Q: The target is a Mur ligase N-terminal catalytic domain-containing protein from a Chloroflexota bacterium: MRLDELARGAGAVLEGDPEVEITGIAYDSRRVSPGDLFVAVHGLHVDGHHYVGDAVAKGAAAIALERRVEVPKGVAVLRMPSTRIGLAELSAEFYGPVR

The starting design is a 66-residue minibinder: DRIREFEAAEKAMAKFRRKMSKSSGKFDSAKFEKEKSELLKKAKESGDSPVAAMTDLMEKFRKENQ

Modelled complex:
């Protein structure tokens, strides 16, 4: 699924290559696979924003953020007010069959 | 806040259910609704985010219906 389609479905602001192919969604940096959109979620115990570098090293094709953090050069970013709310919208768009 | 998170999770799961029901004859919507209700109840009780549980549930049902 193209990154720009996900961004539009979730109402996110896209920075970078809109044609990036997304093949999975991960919110846990330890479970990132190549082609994943890594969604940095601030949970009760772990803030995913601290693991963007790890996610990119594991092959994340793009990163979704609710605040500014350092992102490796050339990596596309989705920006949204809340990645917890955004993860719900992104997951419904990605896991639901296309049209 | 948490009310908006629960609302977002419910909306997303309803959208997913509609999409799966239209695209897959094997999709067990009753099972999905039961597991959804249990996960949301646990999230309310524990204080955990319902969205992570919802994402896992969607992934599970997508794989079972492939």
């Amino acid at each position: 699924m193209r990154l720009d389609e996900l961004a539009r479905g979730a109402g996110a602001v896209l920075e970078g290559d809109p044609e990036v192919e997304i093949t999975g969604i991960a919110y846990d940096s330890r479970r990132v696979s190549p082609g994943d959109l890594f969604v940095a979620v601030h949970g009760l115990h772990v803030d995913g924003h601290h693991y963007v570098g790890d996610a990119v090293a594991k092959g994340a094709a793009a990163i979704a953020l609710e605040r500014r953090v350092e992102v490796p050069k050339g990596v596309a970013v989705l920006r949204m007010p809340s990645t917890r709310i955004g993860l719900a919208e992104l997951s419904a768009e990605f896991y639901g069959p296309v049209r | 806040d948490r009310i908006r998170e629960f609302e977002a999770a419910e909306k997303a799961m309803a959208k997913f259910r509609r999409k799966m029901s239209k695209s897959s004859g094997k999709f067990d919507s009753a099972k999905f609704e039961k597991e959804k209700s249990e996960l949301l109840k646990k999230a309310k009780e524990s204080g955990d985010s319902p969205v992570a549980a919802m994402t896992d549930l969607m992934e599970k049902f997508r794989k079972e219906n492939q």

Where do they meet?

A: Binder helices 1 and 3 lie against the target's helical stretch from Arg84 to Gly96, the loop after it, and Tyr27 in another loop. All structures and binding outcomes here are predictions, with no measurements behind them.

Q: What happens when the binder changes alanine 9 to methionine, threonine 55 to tryptophan, methionine 58 to leucine and arginine 62 to valine?

A: This variant scores far below the parent sequence, meaning the best design so far, and cannot be placed reliably. In the parent, binder Thr55 hydrogen-bonds to target Ser91, while binder Met58 and Arg62 rest against target Tyr95. Tryptophan may be too bulky for threonine's place, but no substitution is tested alone.

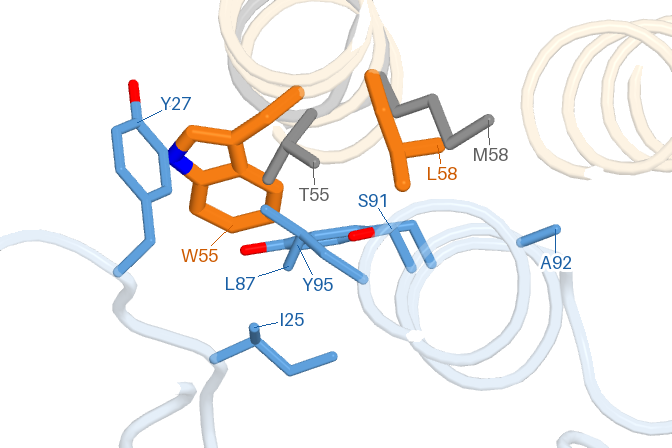
Threonine 55 to tryptophan and methionine 58 to leucine are overlaid on the earlier pose, with old side chains gray, new ones orange, and target residues including Tyr27, Ser91 and Tyr95 blue. Each close-up shows one of several predicted models, with close polar atoms joined by dashes; only those that persist from model to model count as bonds in the text.

Q: What about arginine 4 to glycine, in helix 1?

A: Predicted binding is essentially unchanged, so the parent stays. The arginine only grazes target Ile85 and glycine makes no lasting contact, suggesting there is little to lose.

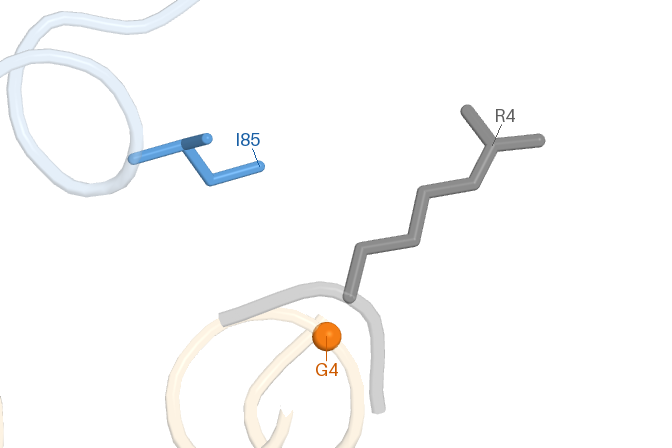
Arginine 4 to glycine is shown beside target Ile85.

Q: And alanine 12 to lysine, serine 23 to alanine, valine 51 to isoleucine and methionine 54 to leucine?

A: Together they are predicted to diminish binding greatly, and no dependable complex emerges. The parent's Ala12, Val51 and Met54 all gather around target Ala88. A long, charged lysine might fit poorly there, though any of the substitutions could contribute.

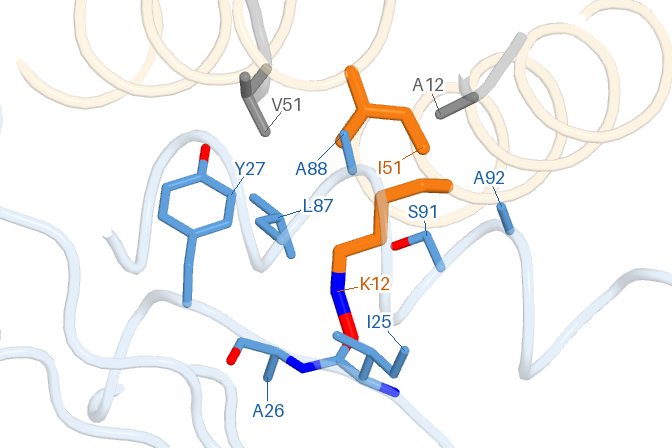
Valine 51 to isoleucine and alanine 12 to lysine appear with target Tyr27, Leu87, Ala88 and Ala92.

Q: How does lysine 19 to leucine fare?

A: It scores level with the parent and is not kept. This helix 1 position gives up a salt bridge to target Glu93, still touches target Gly96, and adds target Pro97. Nonpolar packing may offset the lost charge pair.

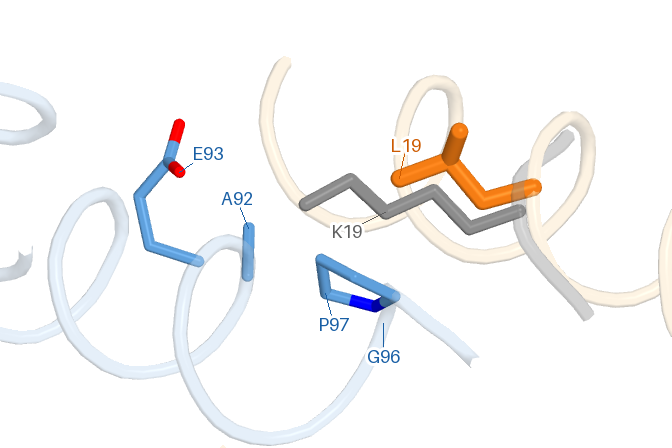
Lysine 19 to leucine is drawn with target Glu93, Gly96 and Pro97.

Q: What of lysine 19 to methionine, aspartate 56 to asparagine, methionine 58 to tryptophan and glutamate 59 to arginine?

A: Predicted binding is sharply reduced, with the binder's placement uncertain. In the parent, Met58 lies against target Ser91, Ala92 and Tyr95, and binder Asp56 hydrogen-bonds to target Tyr27. Tryptophan could crowd this face of helix 3, but the effects cannot be separated.

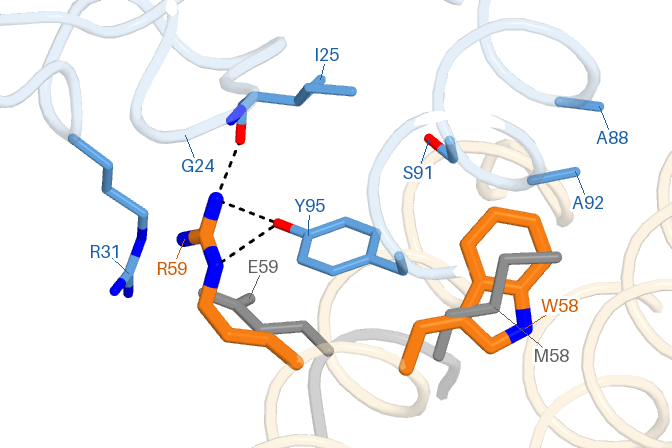
Methionine 58 to tryptophan and glutamate 59 to arginine appear with target Ile25, Arg31, Ser91 and Tyr95.

Q: What does arginine 62 to histidine do, in helix 3?

A: It scores above the starting design and becomes the parent sequence. Arginine hydrogen-bonds to the backbone of target Phe94 and Tyr95; histidine keeps the bond to Tyr95 and still leans on that residue. A compact ring may sit more comfortably there, but the contacts alone do not explain the gain.

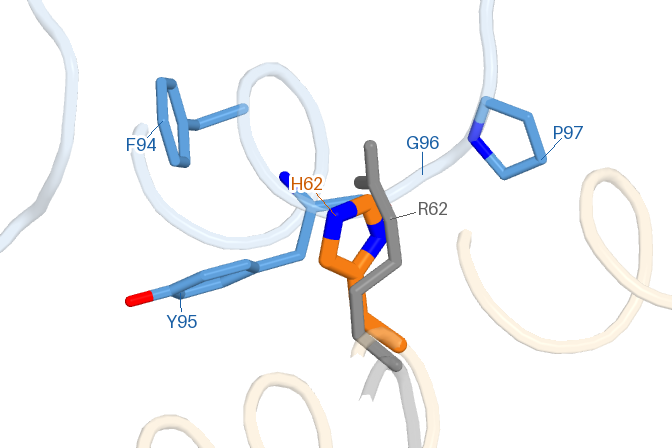
Arginine 62 to histidine is shown with target Phe94, Tyr95 and Pro97.

Q: And methionine 20 to isoleucine, in helix 1?

A: Predicted binding is greatly improved, and Ile20 is carried forward. Where methionine touches target Pro97, isoleucine meets target Gly96 and Val98, and its backbone hydrogen-bonds to that of Gly96. Binder Lys15 gains a salt bridge to target Glu89, and both it and binder Phe16 now reach target Ala92. The shorter, branched side chain may let the helix settle more closely along its length.

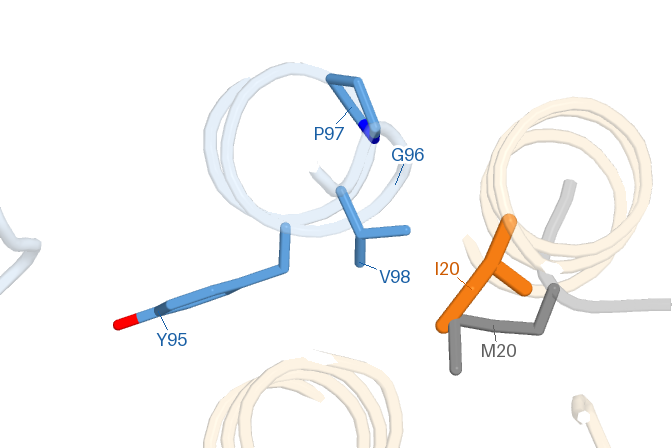
Methionine 20 to isoleucine appears beside target Gly96, Pro97 and Val98.

Q: How does valine 51 to isoleucine do by itself?

A: It is predicted to boost binding and joins the parent sequence. Either side chain on helix 3 contacts target Arg84, Leu87 and Ala88, so the extra carbon probably fills the same space better. Its earlier appearance in a poor variant shows how a group can conceal a useful substitution.

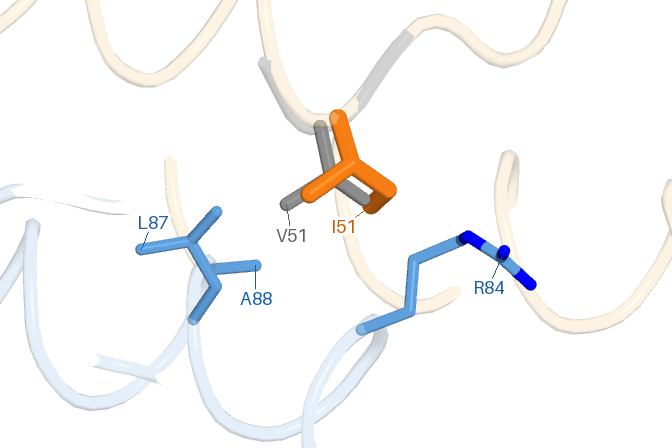
Valine 51 to isoleucine is drawn with target Arg84, Leu87 and Ala88.

Q: What about methionine 58 to phenylalanine?

A: The variant scores about the same, so methionine stays. The ring covers the same target residues, Ser91, Ala92 and Tyr95. Binder Lys19 gains contact with target Pro97 while binder Thr55 loses its hydrogen bond to target Ser91, possibly an even trade.

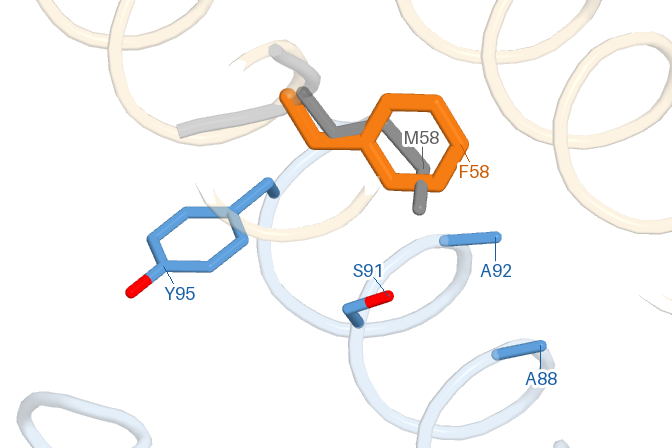
Methionine 58 to phenylalanine is shown against target Ser91, Ala92 and Tyr95.

Q: What follows from alanine 8 to valine, phenylalanine 16 to threonine, alanine 52 to arginine and methionine 54 to arginine?

A: Predicted binding is greatly reduced, leaving no trustworthy arrangement to inspect. The parent's Phe16 covers target Ala92, Tyr95 and Gly96, and its Ala52 touches target Tyr27. Losing the ring or adding positive charge near target Arg84 could hurt, though neither is isolated here.

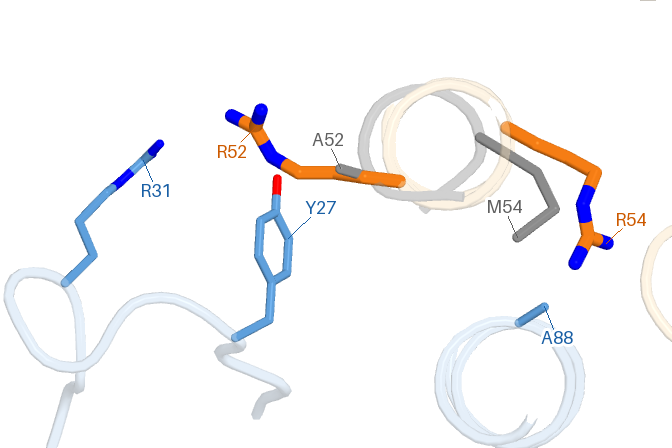
Alanine 52 to arginine and methionine 54 to arginine are overlaid on the earlier pose with target Tyr27, Arg31 and Ala88.

Q: And alanine 12 to threonine, lysine 15 to tyrosine, phenylalanine 16 to leucine and glutamine 66 to glutamate?

A: This variant scores far below the parent, and its position on the target is unresolved. Tyrosine cannot reproduce the salt bridge from binder Lys15 to target Glu93, threonine adds bulk against target Ala88, and leucine removes the aromatic ring. Binder Gln66 only brushes target Arg99, so the helix 1 substitutions seem likelier causes.

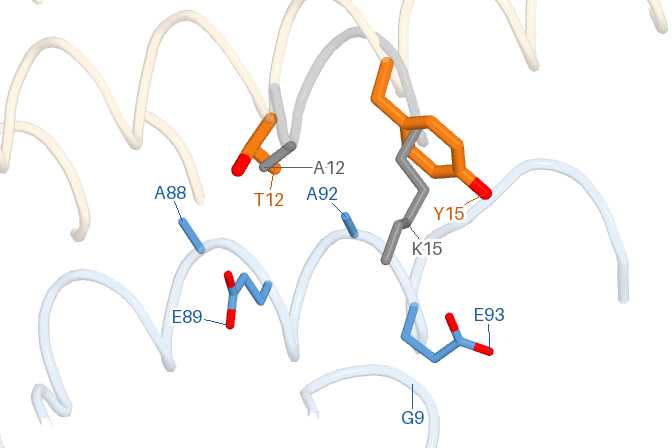
Lysine 15 to tyrosine and alanine 12 to threonine appear with target Gly9, Ala88, Ala92 and Glu93.

Q: What does phenylalanine 16 to glutamate do alone?

A: It is predicted to diminish binding severely, with no reliable complex. A carboxylate replaces the ring lying on target Ala92, Tyr95 and Gly96, probably sacrificing nonpolar packing and making burial costly. This also fits the poor variants carrying threonine or leucine here.

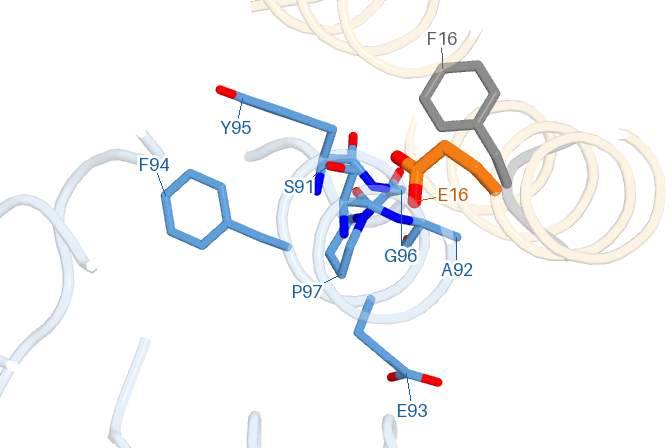
Phenylalanine 16 to glutamate is overlaid on the earlier pose beside target Ala92, Tyr95 and Gly96.

Q: How about aspartate 56 to glutamate?

A: Predicted binding is about unchanged, and the parent stands. The longer acid keeps the hydrogen bond to target Tyr27, although binder Thr55 slips off that ring. Either length appears to serve.

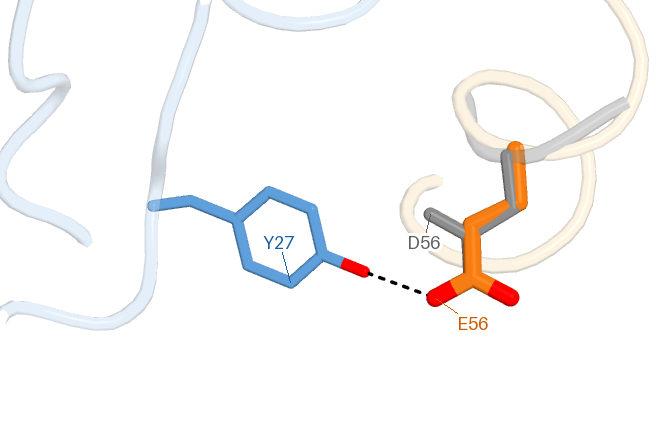
Aspartate 56 to glutamate is shown with target Tyr27.

Q: And asparagine 65 to tryptophan, at the end of helix 3?

A: It scores far below the parent. Asparagine rests against target Val98, whereas tryptophan finds no stable partner. Binder Ile20 also loses its packing and backbone bond with target Gly96, and binder Ser23 its hydrogen bond to the backbone of target Val98. The large ring seems to disturb how this target loop meets helix 1.

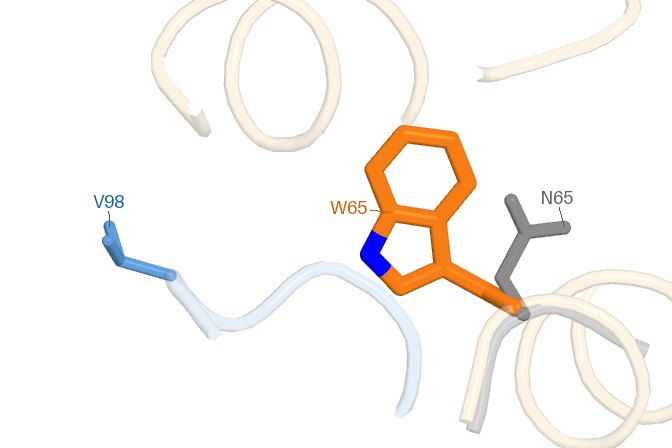
Asparagine 65 to tryptophan is drawn with target Val98.

Q: What happens with glutamate 59 to lysine?

A: It scores on a par with the parent and is not adopted. Both side chains lie against target Tyr95, suggesting that their hydrocarbon portions matter more here than their charge.

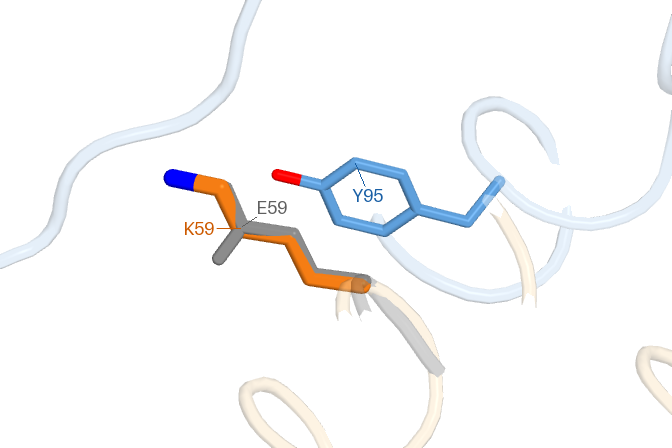
Glutamate 59 to lysine appears beside target Tyr95.

Q: What about combining alanine 52 to glutamate, aspartate 56 to glutamate, methionine 58 to phenylalanine and glutamate 59 to lysine?

A: Predicted binding is improved, and all four enter the parent sequence. Binder Glu52 keeps alanine's contact with target Tyr27, adds a backbone hydrogen bond with it, and forms a salt bridge to target Arg84, which binder Glu5 loses. Binder Glu56 now rests against target Tyr27 as well as bonding to it. Binder Phe58 keeps methionine's partners, and binder Lys59 gains a hydrogen bond to the backbone of target Ile25. The other three substitutions are neutral singly, making Glu52 a tempting explanation, but it is never tested alone and the gain may need the combination.

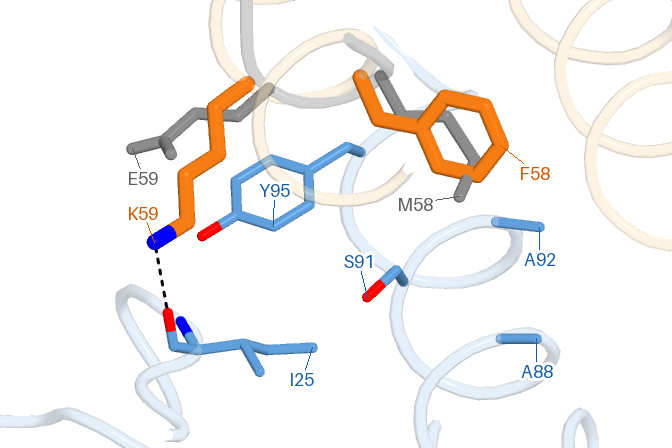
Methionine 58 to phenylalanine and glutamate 59 to lysine are shown with target Ile25, Ser91, Ala92 and Tyr95.

Q: And serine 23 to aspartate, in helix 1?

A: Predicted binding is effectively unchanged, so serine remains. Aspartate preserves the hydrogen bond to the backbone of target Val98 but loses touch with target Pro97, and binder Ile20 loses its packing against target Gly96. The retained bond may be what matters more.

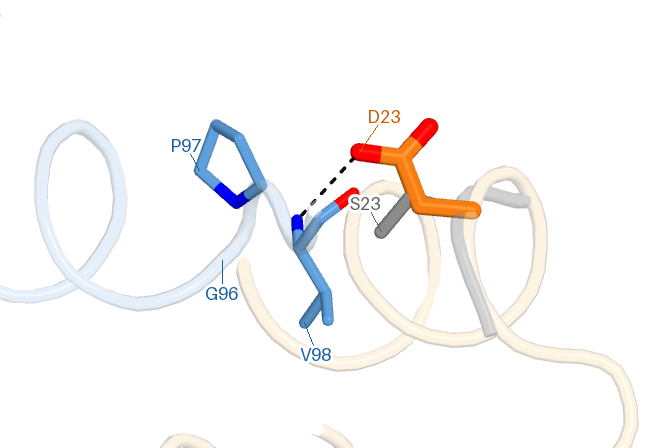
Serine 23 to aspartate appears with target Gly96, Pro97 and Val98.

Q: How does lysine 59 to arginine fare?

A: It scores about even with the parent, which keeps lysine. Arginine retains the existing contacts and adds a hydrogen bond to target Tyr95, while binder Glu56 loses its packing against target Tyr27. An added hydrogen bond need not bring a net gain.

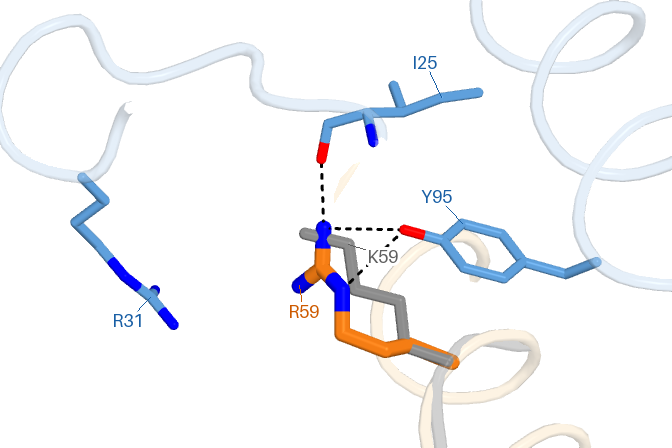
Lysine 59 to arginine is drawn with target Ile25, Arg31 and Tyr95.

Q: Which design comes out best overall?

A: The binder carrying Ile20, Ile51, Glu52, Glu56, Phe58, Lys59 and His62 scores far above the start, with a confidently predicted interface: DRIREFEAAEKAMAKFRRKISKSSGKFDSAKFEKEKSELLKKAKESGDSPIEAMTELFKKFHKENQ

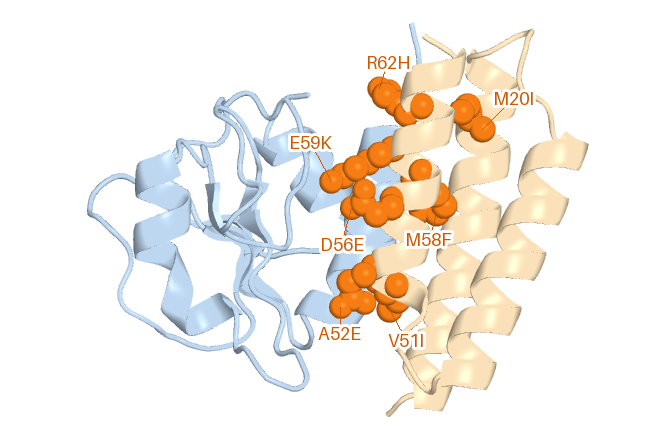
The whole final complex has the target pale blue, the binder pale orange, and side chains that differ from the start as orange spheres.

Q: What does this target want from a binder?

A: On binder helix 1, the predictions favor aromatic Phe16 against target Ala92, Tyr95 and Gly96, and branched Ile20 beside target Gly96 and Val98. The best design also keeps a small Ala12, lysines facing target Glu89 and Glu93, and a hydrogen-bonding side chain at 23.

On helix 3, they favor Ile51 against target Leu87 and Ala88, and His62 at target Tyr95. Binder Glu52, Glu56, Phe58 and Lys59 are favored as a set, around a retained Thr55 that bonds to target Ser91. Binder position 58 accepts methionine or phenylalanine, and 59 accepts long side chains of either charge.

The predictions argue against glutamate at binder position 16 and tryptophan at 65. Added bulk at 12 or 55 and tryptophan at 58 are also suspect, though that evidence comes only from combined substitutions.